The target is an outer membrane protein beta-barrel domain-containing protein from Aestuariibaculum: MKRNLLLLFLFLGLIKLQAQELKVATSVGSNGGVNNFALAFDATYLVNINKNLDFGFTTGLSYWFKSDEYDLSGLKISARGDIKMLPIALTSRFNLTEKLSFGIDLGYAFAIDSHPYSSGFYFAPKIQYELFKSTDIVLGYKLFNMDSSIDVGPNIDVVSLGVEFKL

The starting design is a 79-residue minibinder: DPVDEKYGDRFQDPEERREYLRERFESGEAIYDILAAISLFLFLVFFMHYKFRDRDPIYLAAALYALYNFLYFVYKRAQ

This is the structural model for those sequences.
């Protein structure tokens, strides 16, 4: 019984691996102005739909280090700690050439202990280029349209640059 | 498009898909796809930044310019 179940998993795995890809990425970015550094780790599962299109799911963790807001007459000193976001999104990837693709992530992001932010819409267009077999450079823009307890919480966006590895 | 007709719609084999995409690029048939994708990326960046972060008209102007280029390249691709 257990051997037959294991063989079934191996068989299903072999069948599914032909059209499926699991990828992990790490990236760095900035959210504009005089801002702190952002770091992200992402995991993505893709299924080949046709000769140009992949579709799947992505999730990850985006971490903004405490922002040193400038303290000139603006008096905008950050009083909050680091910001942590967990996006969960559908991803589409349009392969333009053997090495170049354009993608869009659409979904929802959860703020983790990052008052005043709580949750919101996640949108991330990206362009990526294959540097090596199984390794891409990714240029992305991530928009976090987050709810805020202070009613005027600004949305967070970041331009990111990273690498993505096919596992 | 002779490359498109050769390869059909769906690939089970990643190497066939890579070969298709390589042939499109080498034949020059992918140029407007690339230009359109770059223009769309720039449009999305500038418009979303304008809409959700900073309503400075310069970002809207950049977004509209990128949109114009996107539509132009899509039109050229369709010919």
């Amino acid at each position: 019984m257990k051997r037959n179940l294991l063989l079934l998993f191996l068989f299903l795995g072999l069948i599914k691996l032909q059209a499926q890809e699991l990828k992990v990425a790490t990236s760095v970015g900035s959210n504009g102005g005089v801002n702190n550094f952002a770091l992200a780790f992402d995991a993505t599962y893709l299924v080949n739909i046709n000769k140009n299109l992949d579709f799947g799911f992505t999730t990850g963790l985006s971490y903004w280090f405490k922002s040193d807001e400038y303290d000139l007459s603006g008096l905008k000193i950050s009083a909050r700690g680091d910001i942590k976001m967990l996006p969960i999104a559908l991803t589409s990837r349009f392969n333009l050439t053997e090495k170049l693709s354009f993608g869009i992530d659409l979904g929802y992001a959860f703020a983790i202990d990052s008052h005043p932010y709580s949750s919101g819409f996640y949108f991330a267009p990206k362009i990526q280029y294959e540097l090596f077999k199984s390794t891409d450079i990714v240029l992305g823009y991530k928009l976090f349209n987050m709810d805020s307890s202070i009613d005027v919480g600004p949305n967070i966006d970041v331009v990111s640059l990273g690498v993505e590895f096919k596992l | 498009d002779p490359v498109d007709e050769k390869y059909g719609d769906r690939f089970q084999d990643p190497e066939e898909r890579r070969e298709y995409l390589r042939e499109r690029f080498e034949s020059g048939e992918a140029i407007y796809d690339i230009l359109a994708a770059i223009s769309l990326f720039l449009f999305l960046v500038f418009f979303m930044h304008y809409k959700f972060r900073d309503r400075d008209p310069i970002y809207l102007a950049a977004a509209l310019y990128a949109l114009y280029n996107f539509l132009y390249f899509v039109y050229k691709r369709a010919q």

The site spans the barrel's strands and adjoining loops. The binder's first two helices and their connecting loop meet polar target residues around K51 and E98. Its third helix lies across the target's hydrophobic F102, P125 and Y141, and reaches N155 and D157. All structures and changes in binding described here are computed predictions, unconfirmed by measurement. Each variant edits the best binder so far, called the baseline.

## Variant 1: F11P

Predicted binding after F11P is on par with the baseline. In the binder's first loop, F11 rests against target K51, whereas proline makes no lasting contact. That packing appears dispensable, but the edit is not kept.

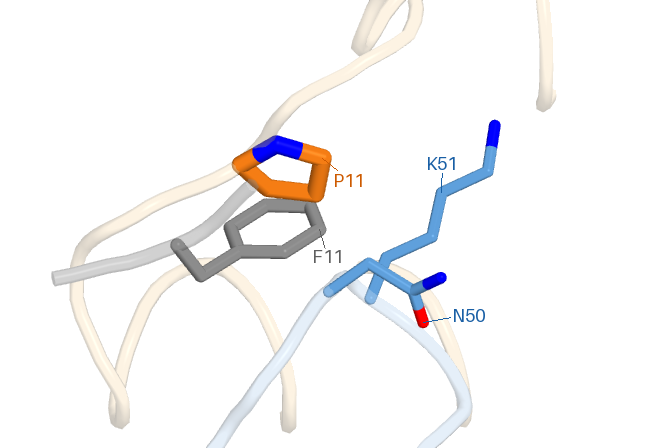
F11P beside target N50 and K51, with the old side chain gray, the new one orange and target residues blue. The close-ups each come from a single predicted structure, whose polar contacts are dashed; the text goes by what most predictions agree on, which may be fewer bonds.

## Variant 2: R18H

R18H leaves the design an equally good binder in the prediction. Histidine preserves this helix 2 position's contact with target E98 but gives up arginine's salt bridges to E98 and E130. These may contribute little, as is common for exposed ion pairs. The baseline stands.

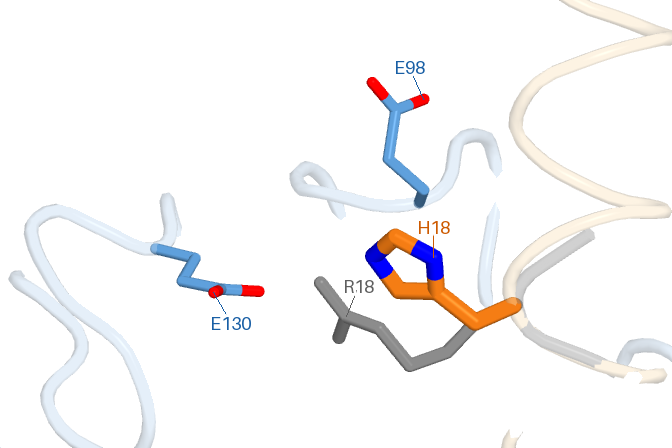
R18H with target E98 and E130.

## Variant 3: F25I and A30L

Together, F25I and A30L are expected to weaken binding greatly. F25 in helix 2 lies against target T97, while A30 in helix 3 only grazes target L96 and T97. The variant cannot be placed reliably on the target and is dropped. Either the lost ring or the added bulk could be responsible.

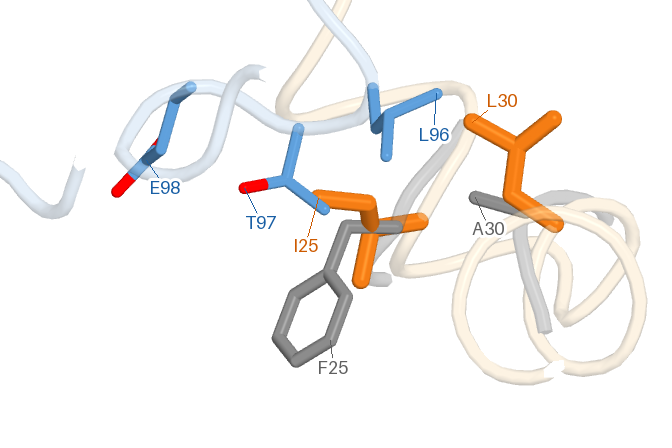
F25I and A30L near target L96, T97 and E98.

## Variant 4: D33F

If D33F is tested, it is predicted to come out far behind the baseline. Both side chains merely brush target L96 from helix 3, but binder R18, A37 and M48 lose their packing against target E98, F102 and L143, respectively. The large ring may shift the binder's seating without adding useful contact, and D33 stays.

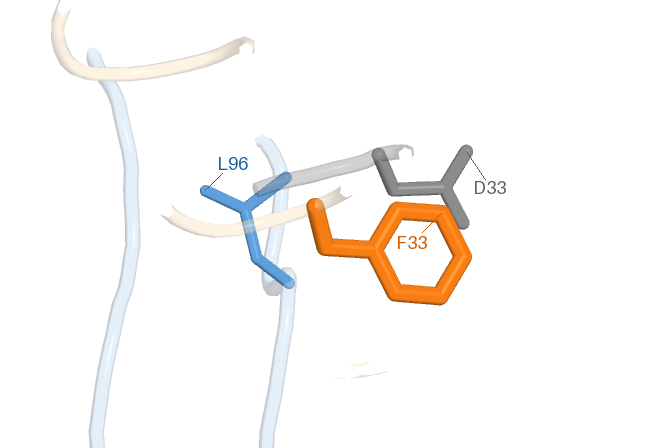
D33F next to target L96.

## Variant 5: R22F

With R22F present, the binder's modelled grip on the target holds steady. Phenylalanine leans on target E98 from helix 2, as arginine does, while binder R18 trades its salt bridge to E98 for a hydrogen bond to that residue's backbone. Position 22 seems not to need a charge. The baseline is unchanged.

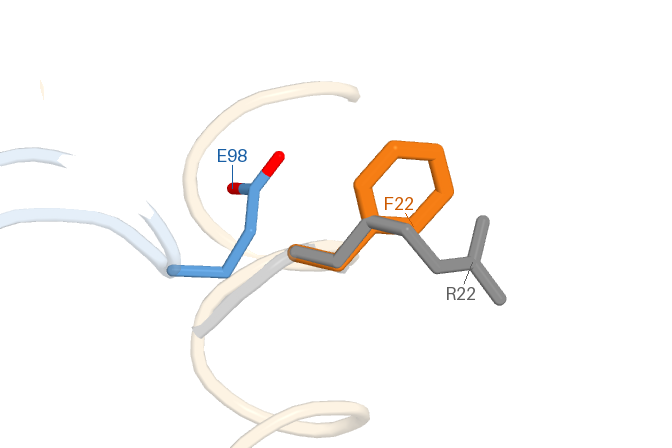
R22F beside target E98.

## Variant 6: M48L

Predicted binding after M48L is better than that of the baseline. Both side chains reach from helix 3 to target F123, Y141 and L143, and binder F52 stops packing against target N155, so the contacts alone do not explain the gain. Leucine, less flexible than methionine, may settle into this hydrophobic patch at lower cost. M48L joins the baseline.

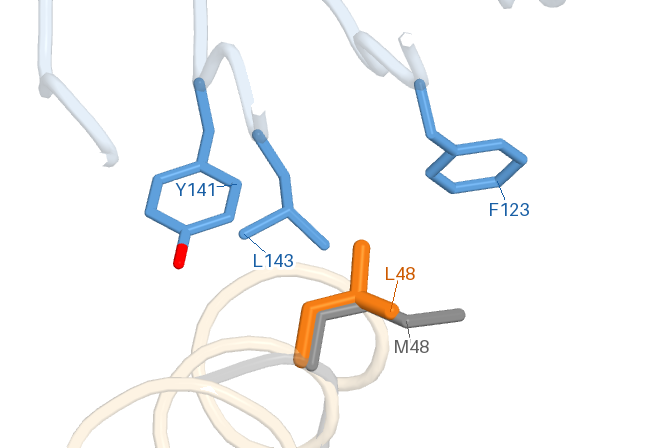
M48L among target F123, Y141 and L143.

## Variant 7: L21V and R22M

L21V with R22M leaves a much weaker binder in the prediction. In the baseline's helix 2, L21 nestles against target N95, T97 and E98, and R22 forms a salt bridge with E98. No dependable bound arrangement emerges, and the pair is discarded. The earlier tolerance of R22F points to the shorter valine as the cause, though neither edit is isolated.

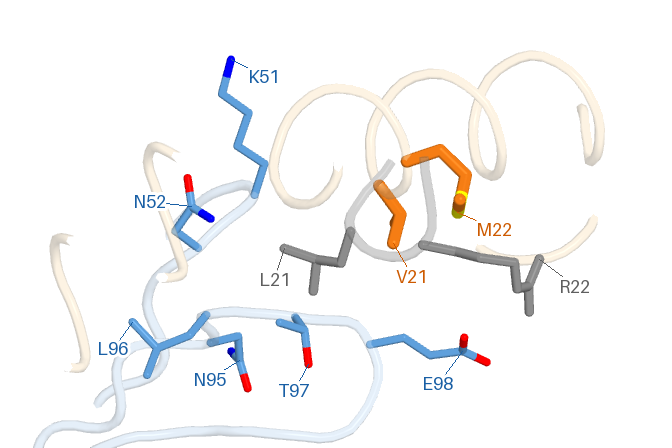
L21V and R22M, laid onto the earlier design's pose, near target N95, T97 and E98.

## Variant 8: L21G and F52L

L21G and F52L together are expected to weaken binding sharply. Glycine removes the side chain that meets target N95, T97 and E98, and tends to destabilize helices. In helix 3, leucine replaces a ring that contacts target L143 and N145. The variant has no trustworthy placement and is set aside, with either edit a possible cause.

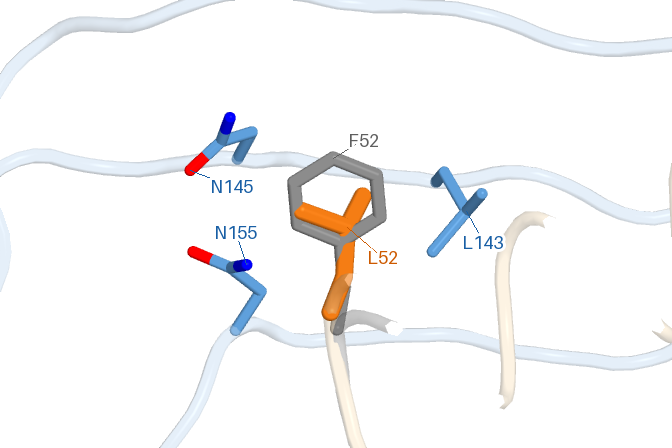
F52L with target L143, N145 and N155.

## Variant 9: Q12L and D56S

If Q12L and D56S are tested together, they are predicted to come out ahead of the baseline. Both lie in binder loops. Q12 has no persistent contact, but L12 lies against target K51, plausibly along the lysine's hydrocarbon stem. Position 56 makes no stable contact in either form.

Binder F11 also gains contact with target A19 and N48, and binder L44 moves from target F123 to I104. Q12L is the likelier contributor, but the two edits are not separated, and both enter the baseline.

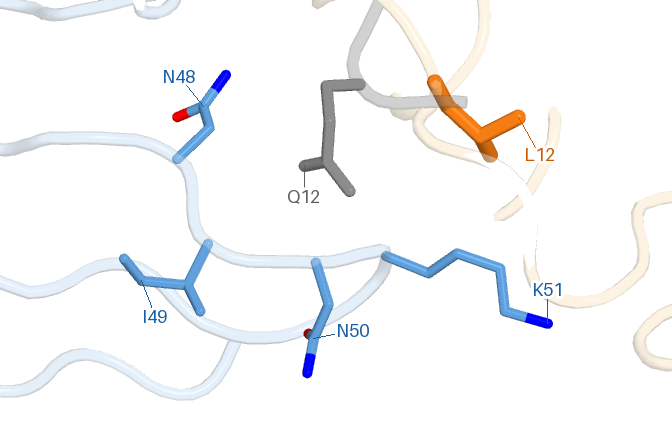
Q12L beside target N48, I49, N50 and K51.

## Variant 10: D1S and F11P

Provided D1S and F11P are both present, the binder's computed hold stays about the same. Position 1 has no regular partner before or after. Proline gives up F11's packing against target A19 and N48 and only skims target residues 48 to 51.

Target K51 loses its salt bridge and hydrogen bond with binder D4, but gains a salt bridge with binder D9 and a backbone hydrogen bond with R10. This exchange may offset the losses. Neither edit is kept.

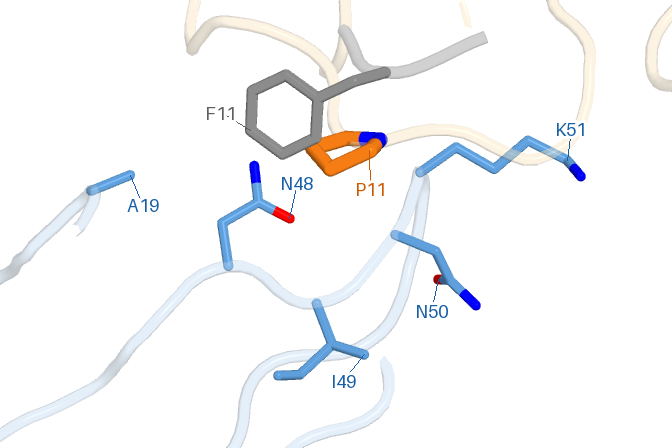
F11P near target A19 and the stretch from N48 to K51.

## Variant 11: R17V

Predicted binding after R17V is far worse than that of the baseline. From helix 2, R17 hydrogen bonds to target N48 and the N50 backbone, lies against N48 and K51, and forms a salt bridge with D54. Short, nonpolar valine cannot reproduce this network, which probably explains why no convincing complex emerges. R17 is retained.

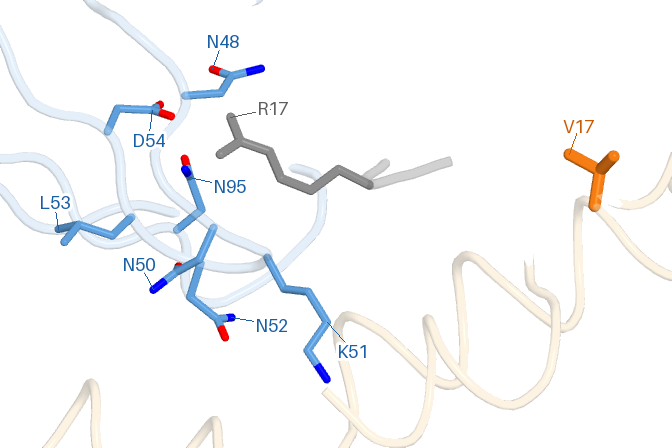
R17V, laid onto the earlier design's pose, near target N48, N50, K51 and D54.

## Variant 12: Y32L and V74L

Y32L with V74L is predicted to leave an equally good binder. These positions, in helices 3 and 4, do not engage the target consistently before or after, which fits the outcome. Binder F11 loses contact with target A19 at no evident cost, and the baseline stands.

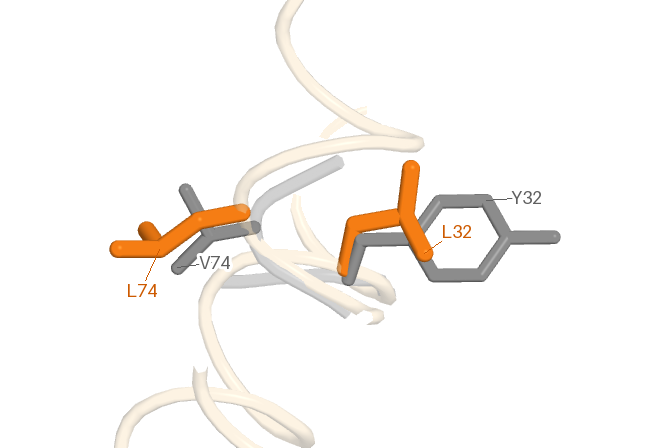
Y32L and V74L, with no target residue close enough to be drawn.

## Variant 13: A37V

A37V is expected to weaken binding. Like alanine, valine meets target L96 and F102 from helix 3. However, binder F11 loses its packing against target A19 and N48, as does binder R18 against target E98. The bulkier, branched side chain may push this closely fitted helix outward, so A37 stays.

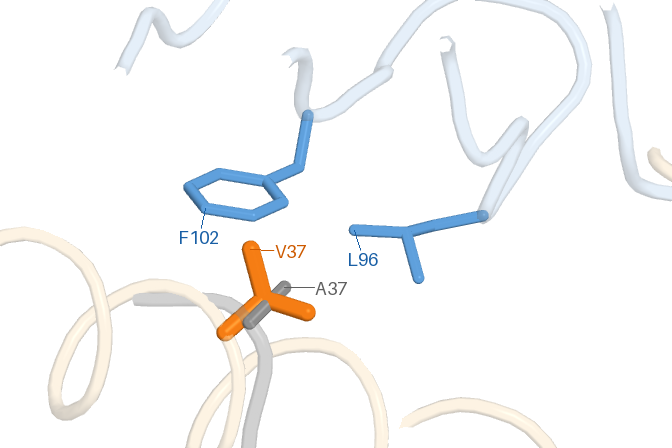
A37V against target L96 and F102.

## Variant 14: P14D

If P14D is tested, it is expected to come out level with the baseline. P14 in helix 2 scarcely reaches target N48. Aspartate forms a salt bridge with target K166 but also sits near the negative target E21, so attraction and repulsion may cancel. Packing of binder F11 against target A19 and of binder R17 against target N48 is also lost. The edit is not adopted.

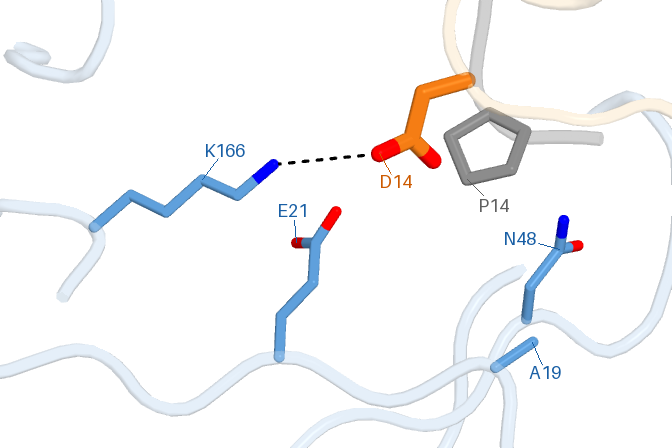
P14D with target A19, E21, N48 and K166.

## Variant 15: V74L

With V74L alone, the binder's predicted hold is essentially unchanged. Neither side chain makes sustained contact from helix 4, and binder F11 again parts from target A19 without apparent penalty. The baseline keeps V74.

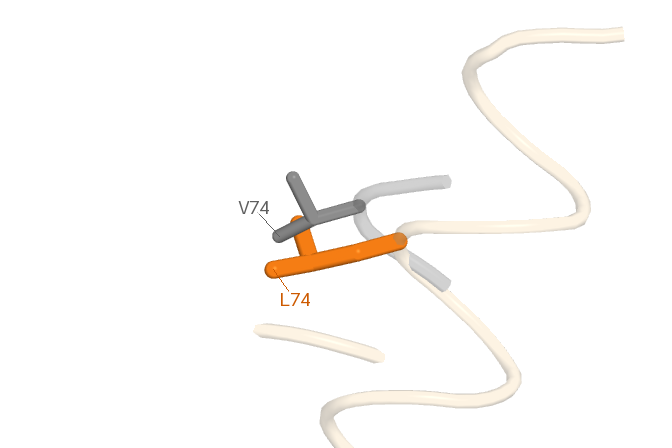
V74L, with no target residue near enough to be shown.

## The resulting design

The best design carries Q12L, M48L and D56S. It is predicted to bind far better than the starting design, through a confidently modelled interface.

Its sequence is: DPVDEKYGDRFLDPEERREYLRERFESGEAIYDILAAISLFLFLVFFLHYKFRDRSPIYLAAALYALYNFLYFVYKRAQ

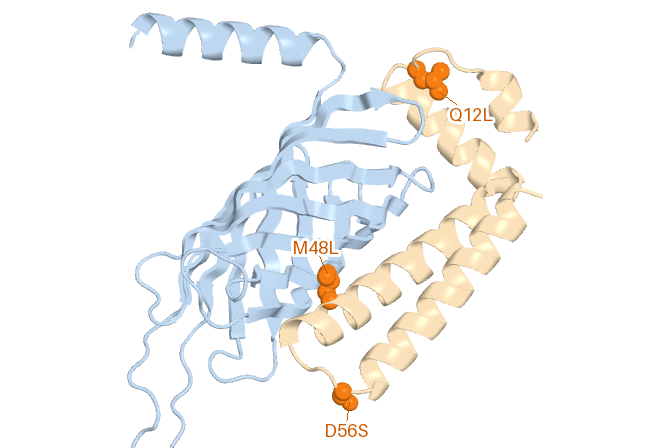
The final complex, with the target pale blue, the binder pale orange and side chains that differ from the start as orange spheres.

The predictions favor a binder with a hydrophobic helix against the barrel and polar contacts at both ends. At one end, the clearest preference is for arginine at binder position 17, reaching target N48, N50 and D54. Leucine at position 12 beside target K51 is favored in combination with S56. Binder L21 and F25 supply large hydrophobic side chains near target T97 and appear worth keeping, although the evidence comes from paired edits.

Along helix 3, the predictions prefer small alanine at position 37 and leucine at 48. Binder I34, L40, F41, L44 and V45 complete the hydrophobic face, and H49 and R53 bond to target D157, but their roles rest on modelled contacts alone. Binder F52 covers target L143 and N145 and is likewise never edited by itself.

Binder positions 11, 14, 18 and 22 tolerate the single edits tried, with no predicted gain. The changes to avoid are valine at 17 or 37, an aromatic ring at 33, and the paired edits that shrink L21, F25 or F52.